Mutational analysis of a nanobody against the molybdopterin synthase sulfur carrier subunit

The target is the molybdopterin synthase sulfur carrier subunit from an Acidobacteriota bacterium.

Target sequence: MSIKVLFFASLADLTGMRETEVDSRAHTSVASIYTKFARDFPRLEEHRASLLYAVNSEFVQPDSPVHDGDEVAFFPPVSGG

Starting nanobody, numbered sequentially along the chain: QVQLQESGGGLVQPGGSLRLSCAASGFTGIVLAMYWVRQAPGEGREWVSVIMAETGATYYADSVKGRFTIARDNVKNTLYLLMDSLKSDDTAVYYCAAYLQSYVTGPRTNHWGQGTQVTVSS

The two are predicted to dock like this:
């Protein structure tokens, strides 16, 4: 019972991973997943207001639901600056 | 309304190249990102590449990095995917997509093309 989690660009650098999994029973939304990782990697909070969130290869809003077997991805909207 | 139309797919041998095009019209509000997704038979959709509209920053799936290039022509309102060194694993229907926002605090919407088939076969 898992959700695949992808971190793109600088988010992969901050977390030290490009791909991981979380327990699907522990999360109801895309934002819940980001918050879990921000507890371990506090610098993720610096990006929260500007992130793009995706579920199953489609961009979504942060309150969008997640389900078992989903793929969630996080993209920083600005890469230079 | 917003319309996206892909073209440029086809049959190509391994090691070959293709350029996909996505003609866009009817965009309203703010373009946040445009992107390519692919789906092989019997599989889920897979990210291919993303371009962020404001900065032009690009992102690629590991499976295509170094072989594919995403580009956007804002004058022609067209998104491109240049595919080099094609492999059989690249066989899929490729979809163009755009993620728009009505206004700074407005709702965000995705818009999808109908897809173009790429077949890499020896």
């Amino acid at each position: 019972m898992s959700i695949k989690v992808l971190f793109f660009a600088s988010l992969a650098d901050l977390t030290g991973m490009r791909e991981t999994e979380v327990d699907s029973r522990a999360h109801t939304s895309v934002a819940s997943i980001y918050t879990k990782f921000a507890r371990d990697f506090p610098r993720l909070e610096e990006h929260r207001a500007s992130l793009l969130y995706a579920v199953n290869s489609e961009f979504v809003q942060p309150d969008s639901p997640v389900h078992d077997g989903d793929e969630v991805a996080f993209f920083p909207p600005v890469s230079g600056g | 309304q917003v319309q996206l139309q892909e073209s440029g797919g086809g049959l190509v041998q391994p090691g070959g190249s293709l350029r996909l095009s996505c003609a866009a019209s009817g965009f309203t509000g703010i373009v946040l990102a445009m992107y390519w997704v692919r789906q092989a038979p019997g599989e889920g959709r897979e990210w291919v590449s993303v371009i962020m509209a404001e900065t032009g920053a690009t992102y690629y799936a590991d499976s295509v990095k170094g072989r594919f290039t995403i580009a956007r022509d804002n004058v022609k309102n067209t998104l491109y995917l240049l595919m080099d060194s094609l492999k059989s694993d690249d066989t899929a229907v490729y979809y163009c997509a755009a993620y728009l926002q009505s206004y700074v605090t407005g709702p965000r919407t995705n818009h999808w093309g109908q897809g173009t088939q790429v077949t890499v076969s020896s």

All structures and binding effects described here are predicted by computation rather than measured in a laboratory.

The binder with Y35F, M52G and V104E is predicted to outbind the starting design and becomes the baseline. In CDR1, Phe35 keeps the contact that tyrosine makes with target Phe59, possibly without the cost of burying a hydroxyl. In CDR2, Gly52 gives up methionine's contacts with target Leu52 and Phe75, while CDR3 position 104 stays off the interface. Framework Trp47 gains target Ala73, and binder Tyr99 loses its hydrogen bond to the target Val60 backbone. No single mutation can be credited.

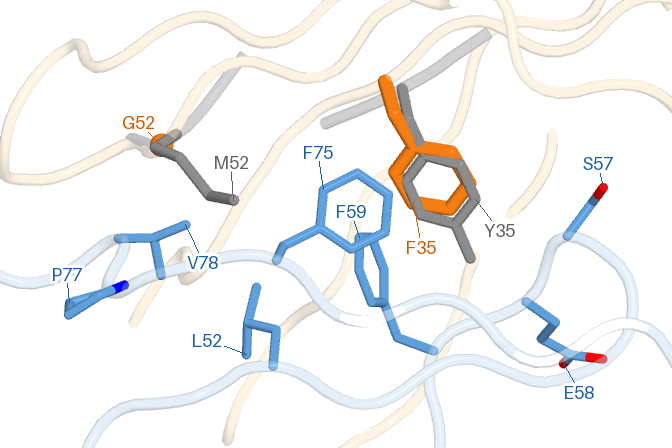
Y35F and M52G near target Leu52, Phe59, Phe75 and Val78, with old side chains gray, new ones orange and target residues blue. These views use one predicted model apiece and draw its polar contacts as dashes; a bond that most other predictions lack is treated as absent in the text.

With I30V, E54D, T55G and S102D included, the binder is expected to outbind the baseline, and all four are carried forward. In CDR2, Gly55 loses threonine's hydrogen bonding to target Val78 and its packing against Val78 and Ser79, and the shorter Asp54 only grazes Ser79. Binder Ala57 now meets Val78, and binder Arg108 gains a hydrogen bond to target Gln61. Positions 30 and 102 make no lasting contact. Glycine may let CDR2 settle more comfortably against this target loop.

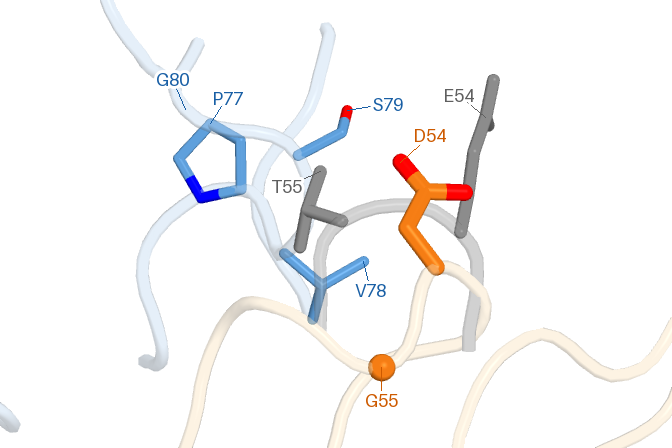
E54D and T55G beside target Val78, Ser79 and Gly80.

Versus the baseline, the A53G, Y103P and P107R mutant is predicted to be the stronger binder, and it becomes the new baseline. CDR2 position 53 loses a marginal contact with target Val78, and CDR3 positions 103 and 107 engage the target neither before nor after. The contacts do not explain the gain.

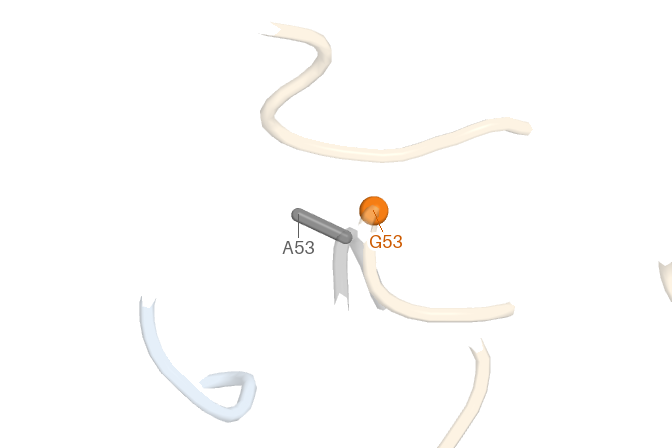
A53G, with no target residue close enough to be drawn.

The binder with R108T, T109Y and N110T, all in CDR3, is predicted to underperform the baseline, which is retained. Thr108 replaces arginine's packing against target Gln61 with a hydrogen bond, and position 109 remains out of contact. Thr110 still meets target Glu58 but lacks asparagine's hydrogen bond to the target Phe59 backbone, a plausible part of the loss.

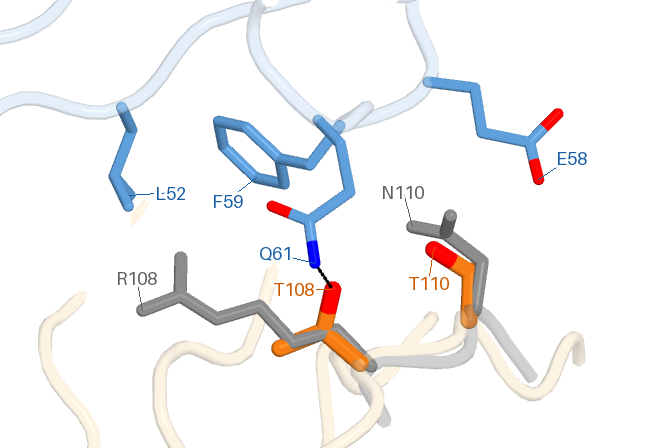
N110T and R108T near target Glu58, Phe59 and Gln61.

With F35Y, G52M and D54E included, the binder is expected to fall far below the baseline, and these reversions are discarded. Tyr35 still meets target Phe59 and Met52 reaches target Leu52 and Val78, but Glu54 leaves target Ser79. Binder Trp47 loses target Phe8 and Ala73, and binder Ala57 loses Val78. The larger side chains may gain local contacts at the expense of the overall fit.

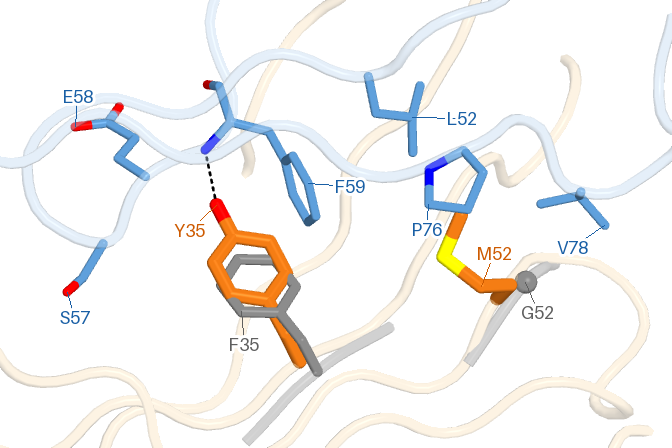
G52M and F35Y near target Leu52, Phe59 and Val78.

Versus the baseline, the F35Y, A57V and N110T mutant is predicted to be a far weaker binder and is not kept. In CDR2, Val57 loses alanine's contact with target Val78. Thr110 preserves the hydrogen bond to the target Phe59 backbone here, so that bond cannot explain the drop. Tyr35 stays against Phe59 and is again accompanied by a bond from binder Tyr99 to the target Val60 backbone, suggesting a shifted fit.

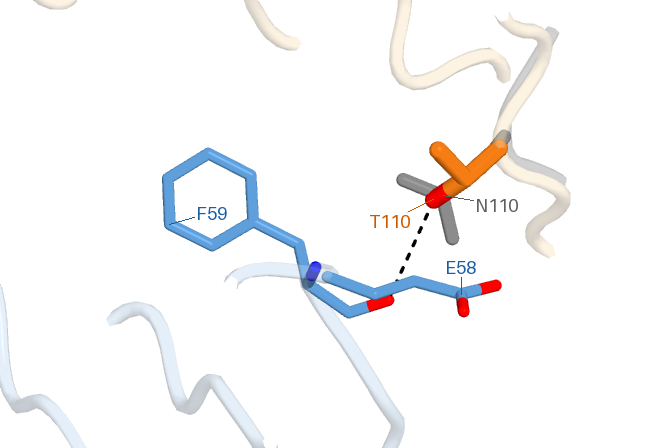
N110T beside target Glu58 and Phe59.

The binder with V30T, Y99T and N110S is computed to underperform the baseline and is set aside. In CDR3, Thr99 keeps target Phe59 but loses tyrosine's contact with target Leu52 and hydrogen bond to Gln61. Ser110 drops the bond to the Phe59 backbone, framework Trp112 leaves target Glu58, and position 30 stays out of contact. The new CDR3 side chains may simply be too short.

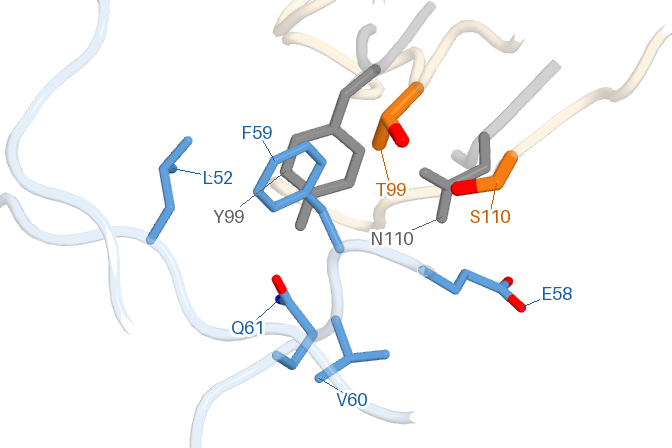
Y99T and N110S near target Leu52, Glu58, Phe59 and Gln61.

As long as Y99I, R108Y and N110T are included, the binder is expected to trail the baseline by a wide margin, so they are dropped. Ile99 holds only target Phe59 and has no polar side-chain group to offer target Gln61. Tyr108 moves from Gln61 to target Leu52, and Thr110 merely brushes Phe59. Hydrophobic contact appears to be a poor substitute for CDR3's polar interactions.

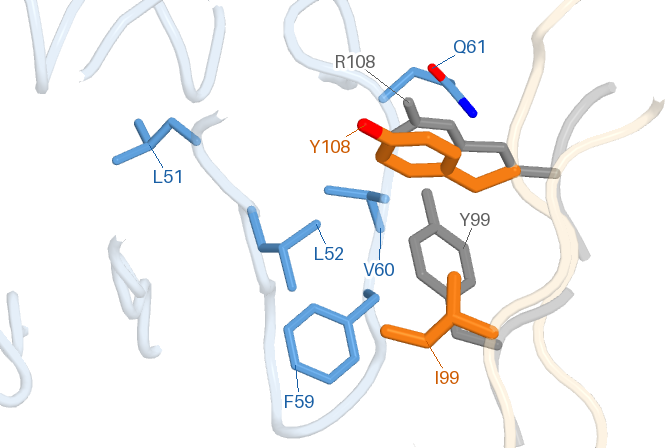
Y99I and R108Y near target Leu52, Phe59 and Gln61.

Versus the baseline, the V50L, A57Y and R108L mutant is modelled as a much weaker binder and is discarded. In CDR2, Leu50 retains target Phe59 and Phe75, and Tyr57 adds target Ala9 and Phe75, while Leu108 stays against target Gln61. However, binder Tyr59 loses Phe75, Trp47 loses target Ala73, and framework Arg45 loses its backbone hydrogen bond to target Ser57. The added bulk probably displaces neighboring binder residues.

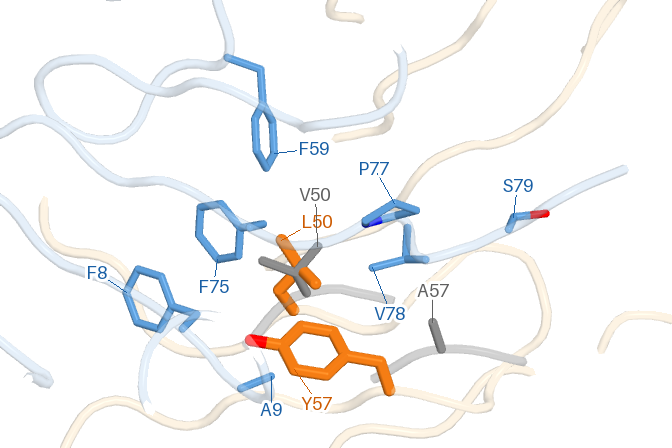
A57Y and V50L near target Ala9, Phe59, Phe75 and Val78.

The binder with D54S, Y59D, Y99N and R108K is predicted to underperform the baseline severely and is rejected. It cannot be placed reliably on the target, so its contacts are unknown. In the baseline, CDR2 Tyr59 lies against target Ala9, Phe75, Pro76 and Val78, and Tyr99 against target Leu52 and Phe59. Small polar residues are unlikely to cover these nonpolar surfaces as the rings do.

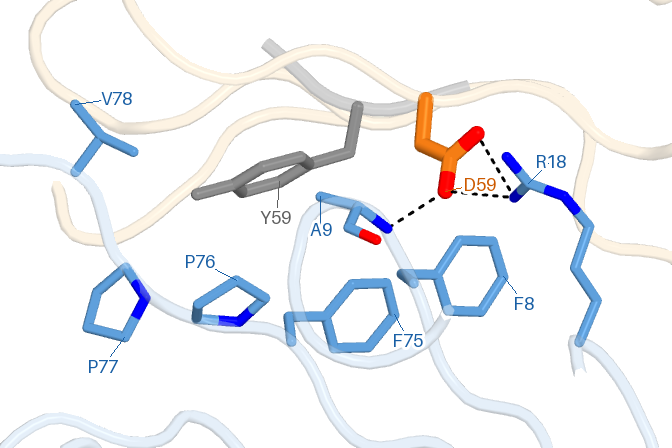
Y59D near target Ala9, Phe75, Pro76 and Val78.

With A33F, F35I and R108N included, the binder is expected to be far weaker than the baseline, which stands. No dependable bound arrangement emerges. CDR1 Ala33 sits just within reach of target Leu52 and Phe59, so phenylalanine may crowd that space. Ile35 also removes an aromatic partner for Phe59, and Asn108 shortens the side chain that meets target Gln61.

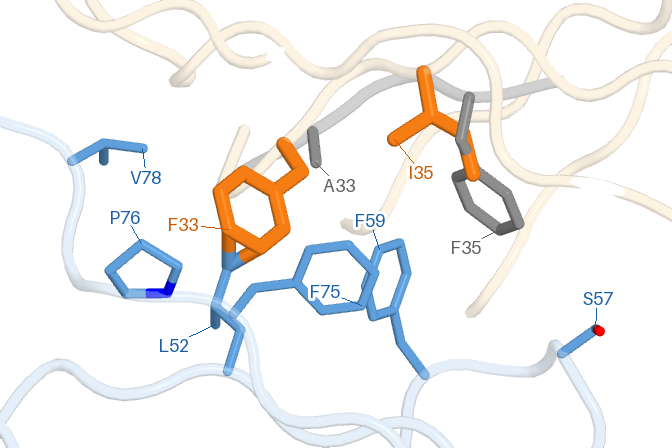
A33F and F35I near target Leu52, Phe59 and Phe75.

Versus the baseline, the F35Y, D54E, G55T and E104V mutant is predicted to bind far more weakly and is not adopted. Tyr35 gains a hydrogen bond to the target Phe59 backbone, Thr55 gains one to the target Val78 backbone, and binder Arg45 forms a salt bridge with target Glu58. Glu54 only skims the target, and position 104 stays clear. Meanwhile, binder Trp47 loses target Ala73, and binder Tyr59 loses its bond to the target Pro77 backbone. The new polar contacts may not repay the cost of shedding water and disturbing these aromatic residues.

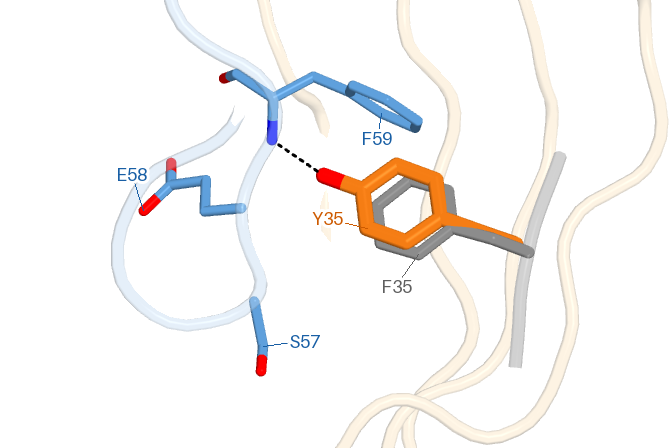
F35Y beside target Ser57, Glu58 and Phe59.

The binder with A57V, Y99F, L100A and N110T is computed to underperform the baseline greatly and is dropped. Val57 keeps target Val78, and CDR3 position 100 makes no lasting contact. Phe99 retains target Phe59 but loses Leu52 and, lacking a hydroxyl, the bond to Gln61. Thr110 loses the bond to the Phe59 backbone. A ring alone may be insufficient at position 99, although this mutant does not isolate that change.

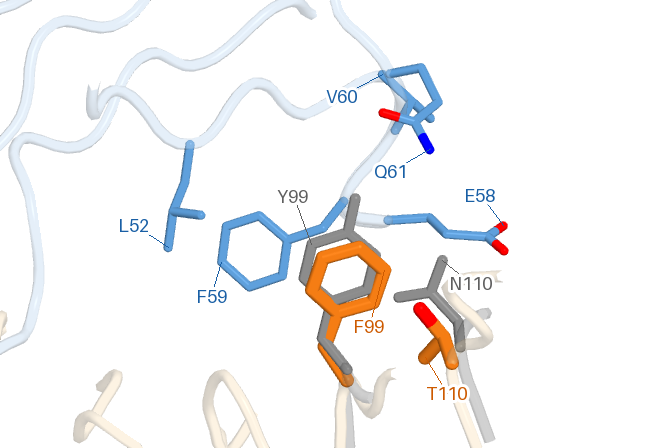
Y99F and N110T near target Leu52, Glu58, Phe59 and Gln61.

As long as L32H, F35L, V50A and Y99R are included, the binder is expected to fall far short of the baseline, so none is kept. Its position on the target is uncertain. CDR1 Leu32 is peripheral in the baseline, but Phe35, Val50 and Tyr99 all surround target Phe59. Shrinking the first two and putting a charge on the third probably dismantles this hydrophobic cluster.

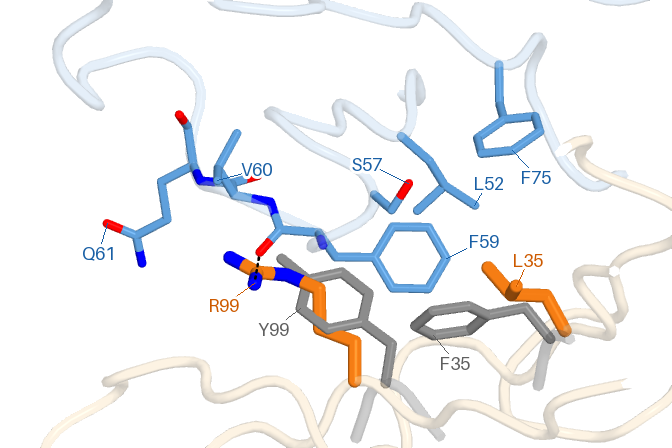
Y99R and F35L near target Leu52, Phe59 and Gln61.

Versus the baseline, the V30I, G52M and Q101V mutant is predicted to be the weaker binder and is set aside. Of the mutated residues, only Met52 touches the target, at Leu52 and Val78. Binder Val50 loses target Phe59, Ala57 loses Val78, and Tyr59 loses its bond to the target Pro76 backbone. This is consistent with a side chain at position 52 holding the rest of CDR2 away.

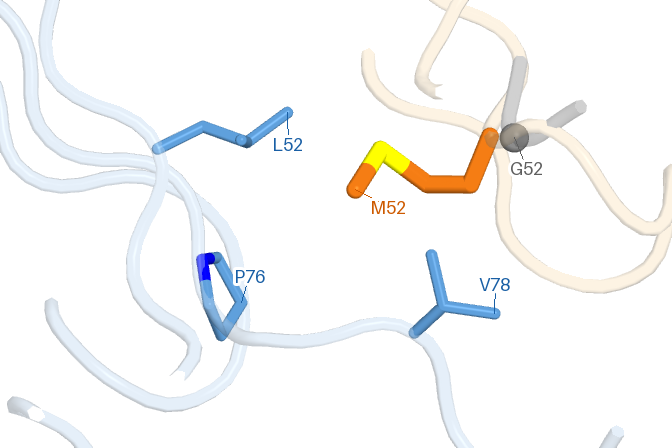
G52M beside target Leu52, Pro76 and Val78.

The binder with F35V, Y59M and R108L is predicted to underperform the baseline by a large margin and is discarded. Val35 and Leu108 keep their partners, target Phe59 and Gln61. Met59 covers the same nonpolar patch as tyrosine but lacks its hydrogen bonds to the target Pro76 and Pro77 backbone. Binder Val50 also loses Phe59, and Trp112 loses target Glu58. Both the missing hydroxyl and looser packing may contribute.

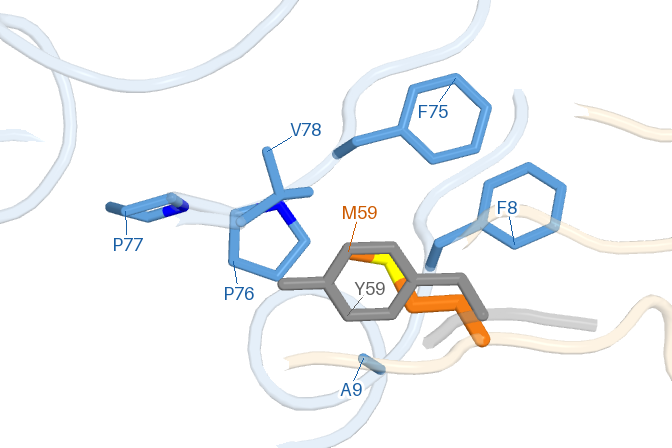
Y59M near target Ala9, Phe75, Pro76 and Pro77.

With D54N, R108L and N110W included, the binder is expected to lag far behind the baseline, which is unchanged. The modelled complex is too uncertain to assign contacts. Asn54 and Leu108 remove charges next to target Ser79 and Gln61, and tryptophan may be too large for the site where Asn110 meets target Glu58 and the Phe59 backbone.

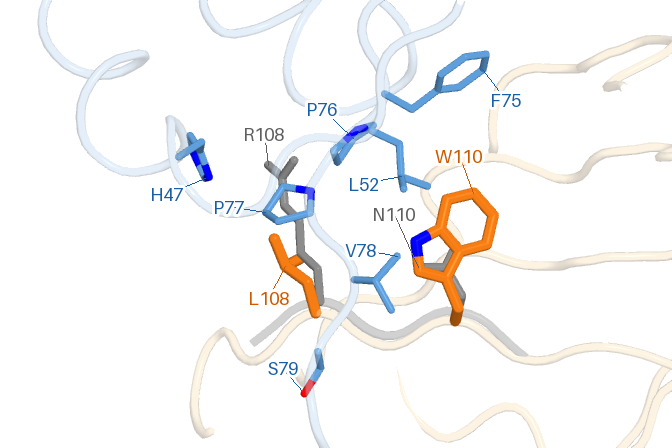
N110W and R108L, with the old binder laid onto the new pose, near target Leu52, Phe75 and Val78.

Versus the baseline, the V30I, F35Y, G52S and D54E mutant is predicted to be a far weaker binder and is not kept. Tyr35 bonds to the target Phe59 backbone, Ser52 meets target Val78, and binder Arg45 pairs with target Glu58. Glu54 leaves target Ser79, and position 30 stays clear. Binder Trp47 loses target Phe8 and Ala73, and binder Tyr59 loses its bond to target Pro77. Added polar contacts again seem to come at the expense of these aromatic anchors.

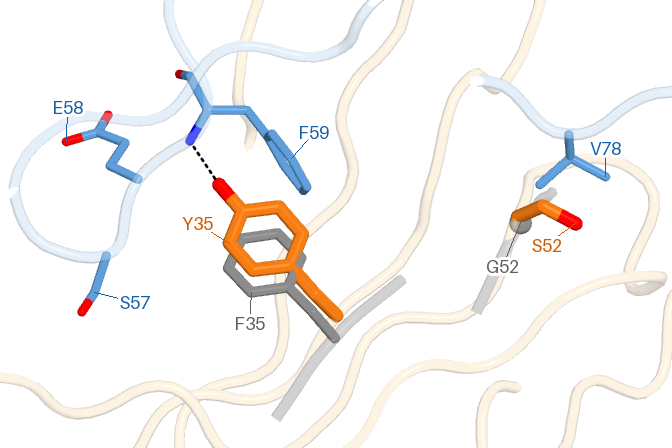
F35Y and G52S near target Glu58, Phe59 and Val78.

The best design overall is the third mutant, which carries I30V, Y35F, M52G, A53G, E54D, T55G, S102D, Y103P, V104E and P107R. It is predicted to bind far better than the starting nanobody, and its interface is modelled with confidence.

Final sequence: QVQLQESGGGLVQPGGSLRLSCAASGFTGVVLAMFWVRQAPGEGREWVSVIGGDGGATYYADSVKGRFTIARDNVKNTLYLLMDSLKSDDTAVYYCAAYLQDPETGRRTNHWGQGTQVTVSS

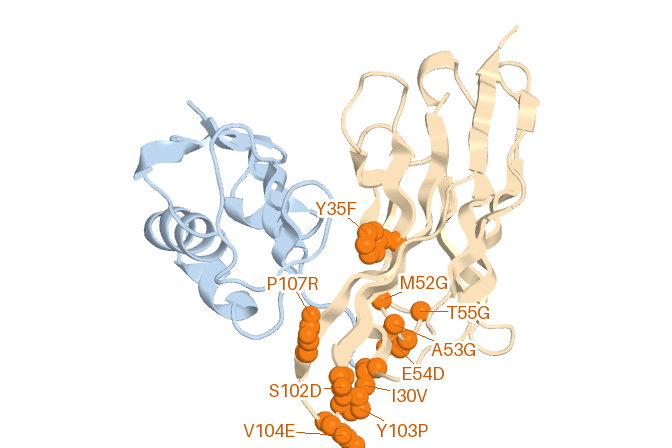
The whole final complex, with the target pale blue, the binder pale orange and side chains that differ from the start as orange spheres.

The predictions favor a binder that covers target Phe59 and Phe75 with aromatic and compact hydrophobic side chains, here Phe35, Trp47, Val50, Tyr59 and Tyr99. Tyrosine suits binder positions 59 and 99, where it also hydrogen-bonds to the target Pro76 and Pro77 backbone and to Gln61, respectively. Phenylalanine is preferred at position 35, as every mutant restoring tyrosine fares far worse. A small amide at position 110 reaches the target Phe59 backbone. Around this core, binder Arg45 bonds to target Asn56 and Ser57, Asp62 pairs with target Arg18, Arg108 rests against target Gln61, and Trp112 against target Glu58.

The predictions also favor small CDR2 residues near target Val78 and Ser79, namely glycine at 52, 53 and 55, aspartate at 54 and alanine at 57. They disfavor added bulk at binder positions 33, 50, 52, 57 and 110, removal of the interface rings, and new contacts that disturb Trp47 or Tyr59. Because every mutant combines several mutations, each of these preferences remains an inference.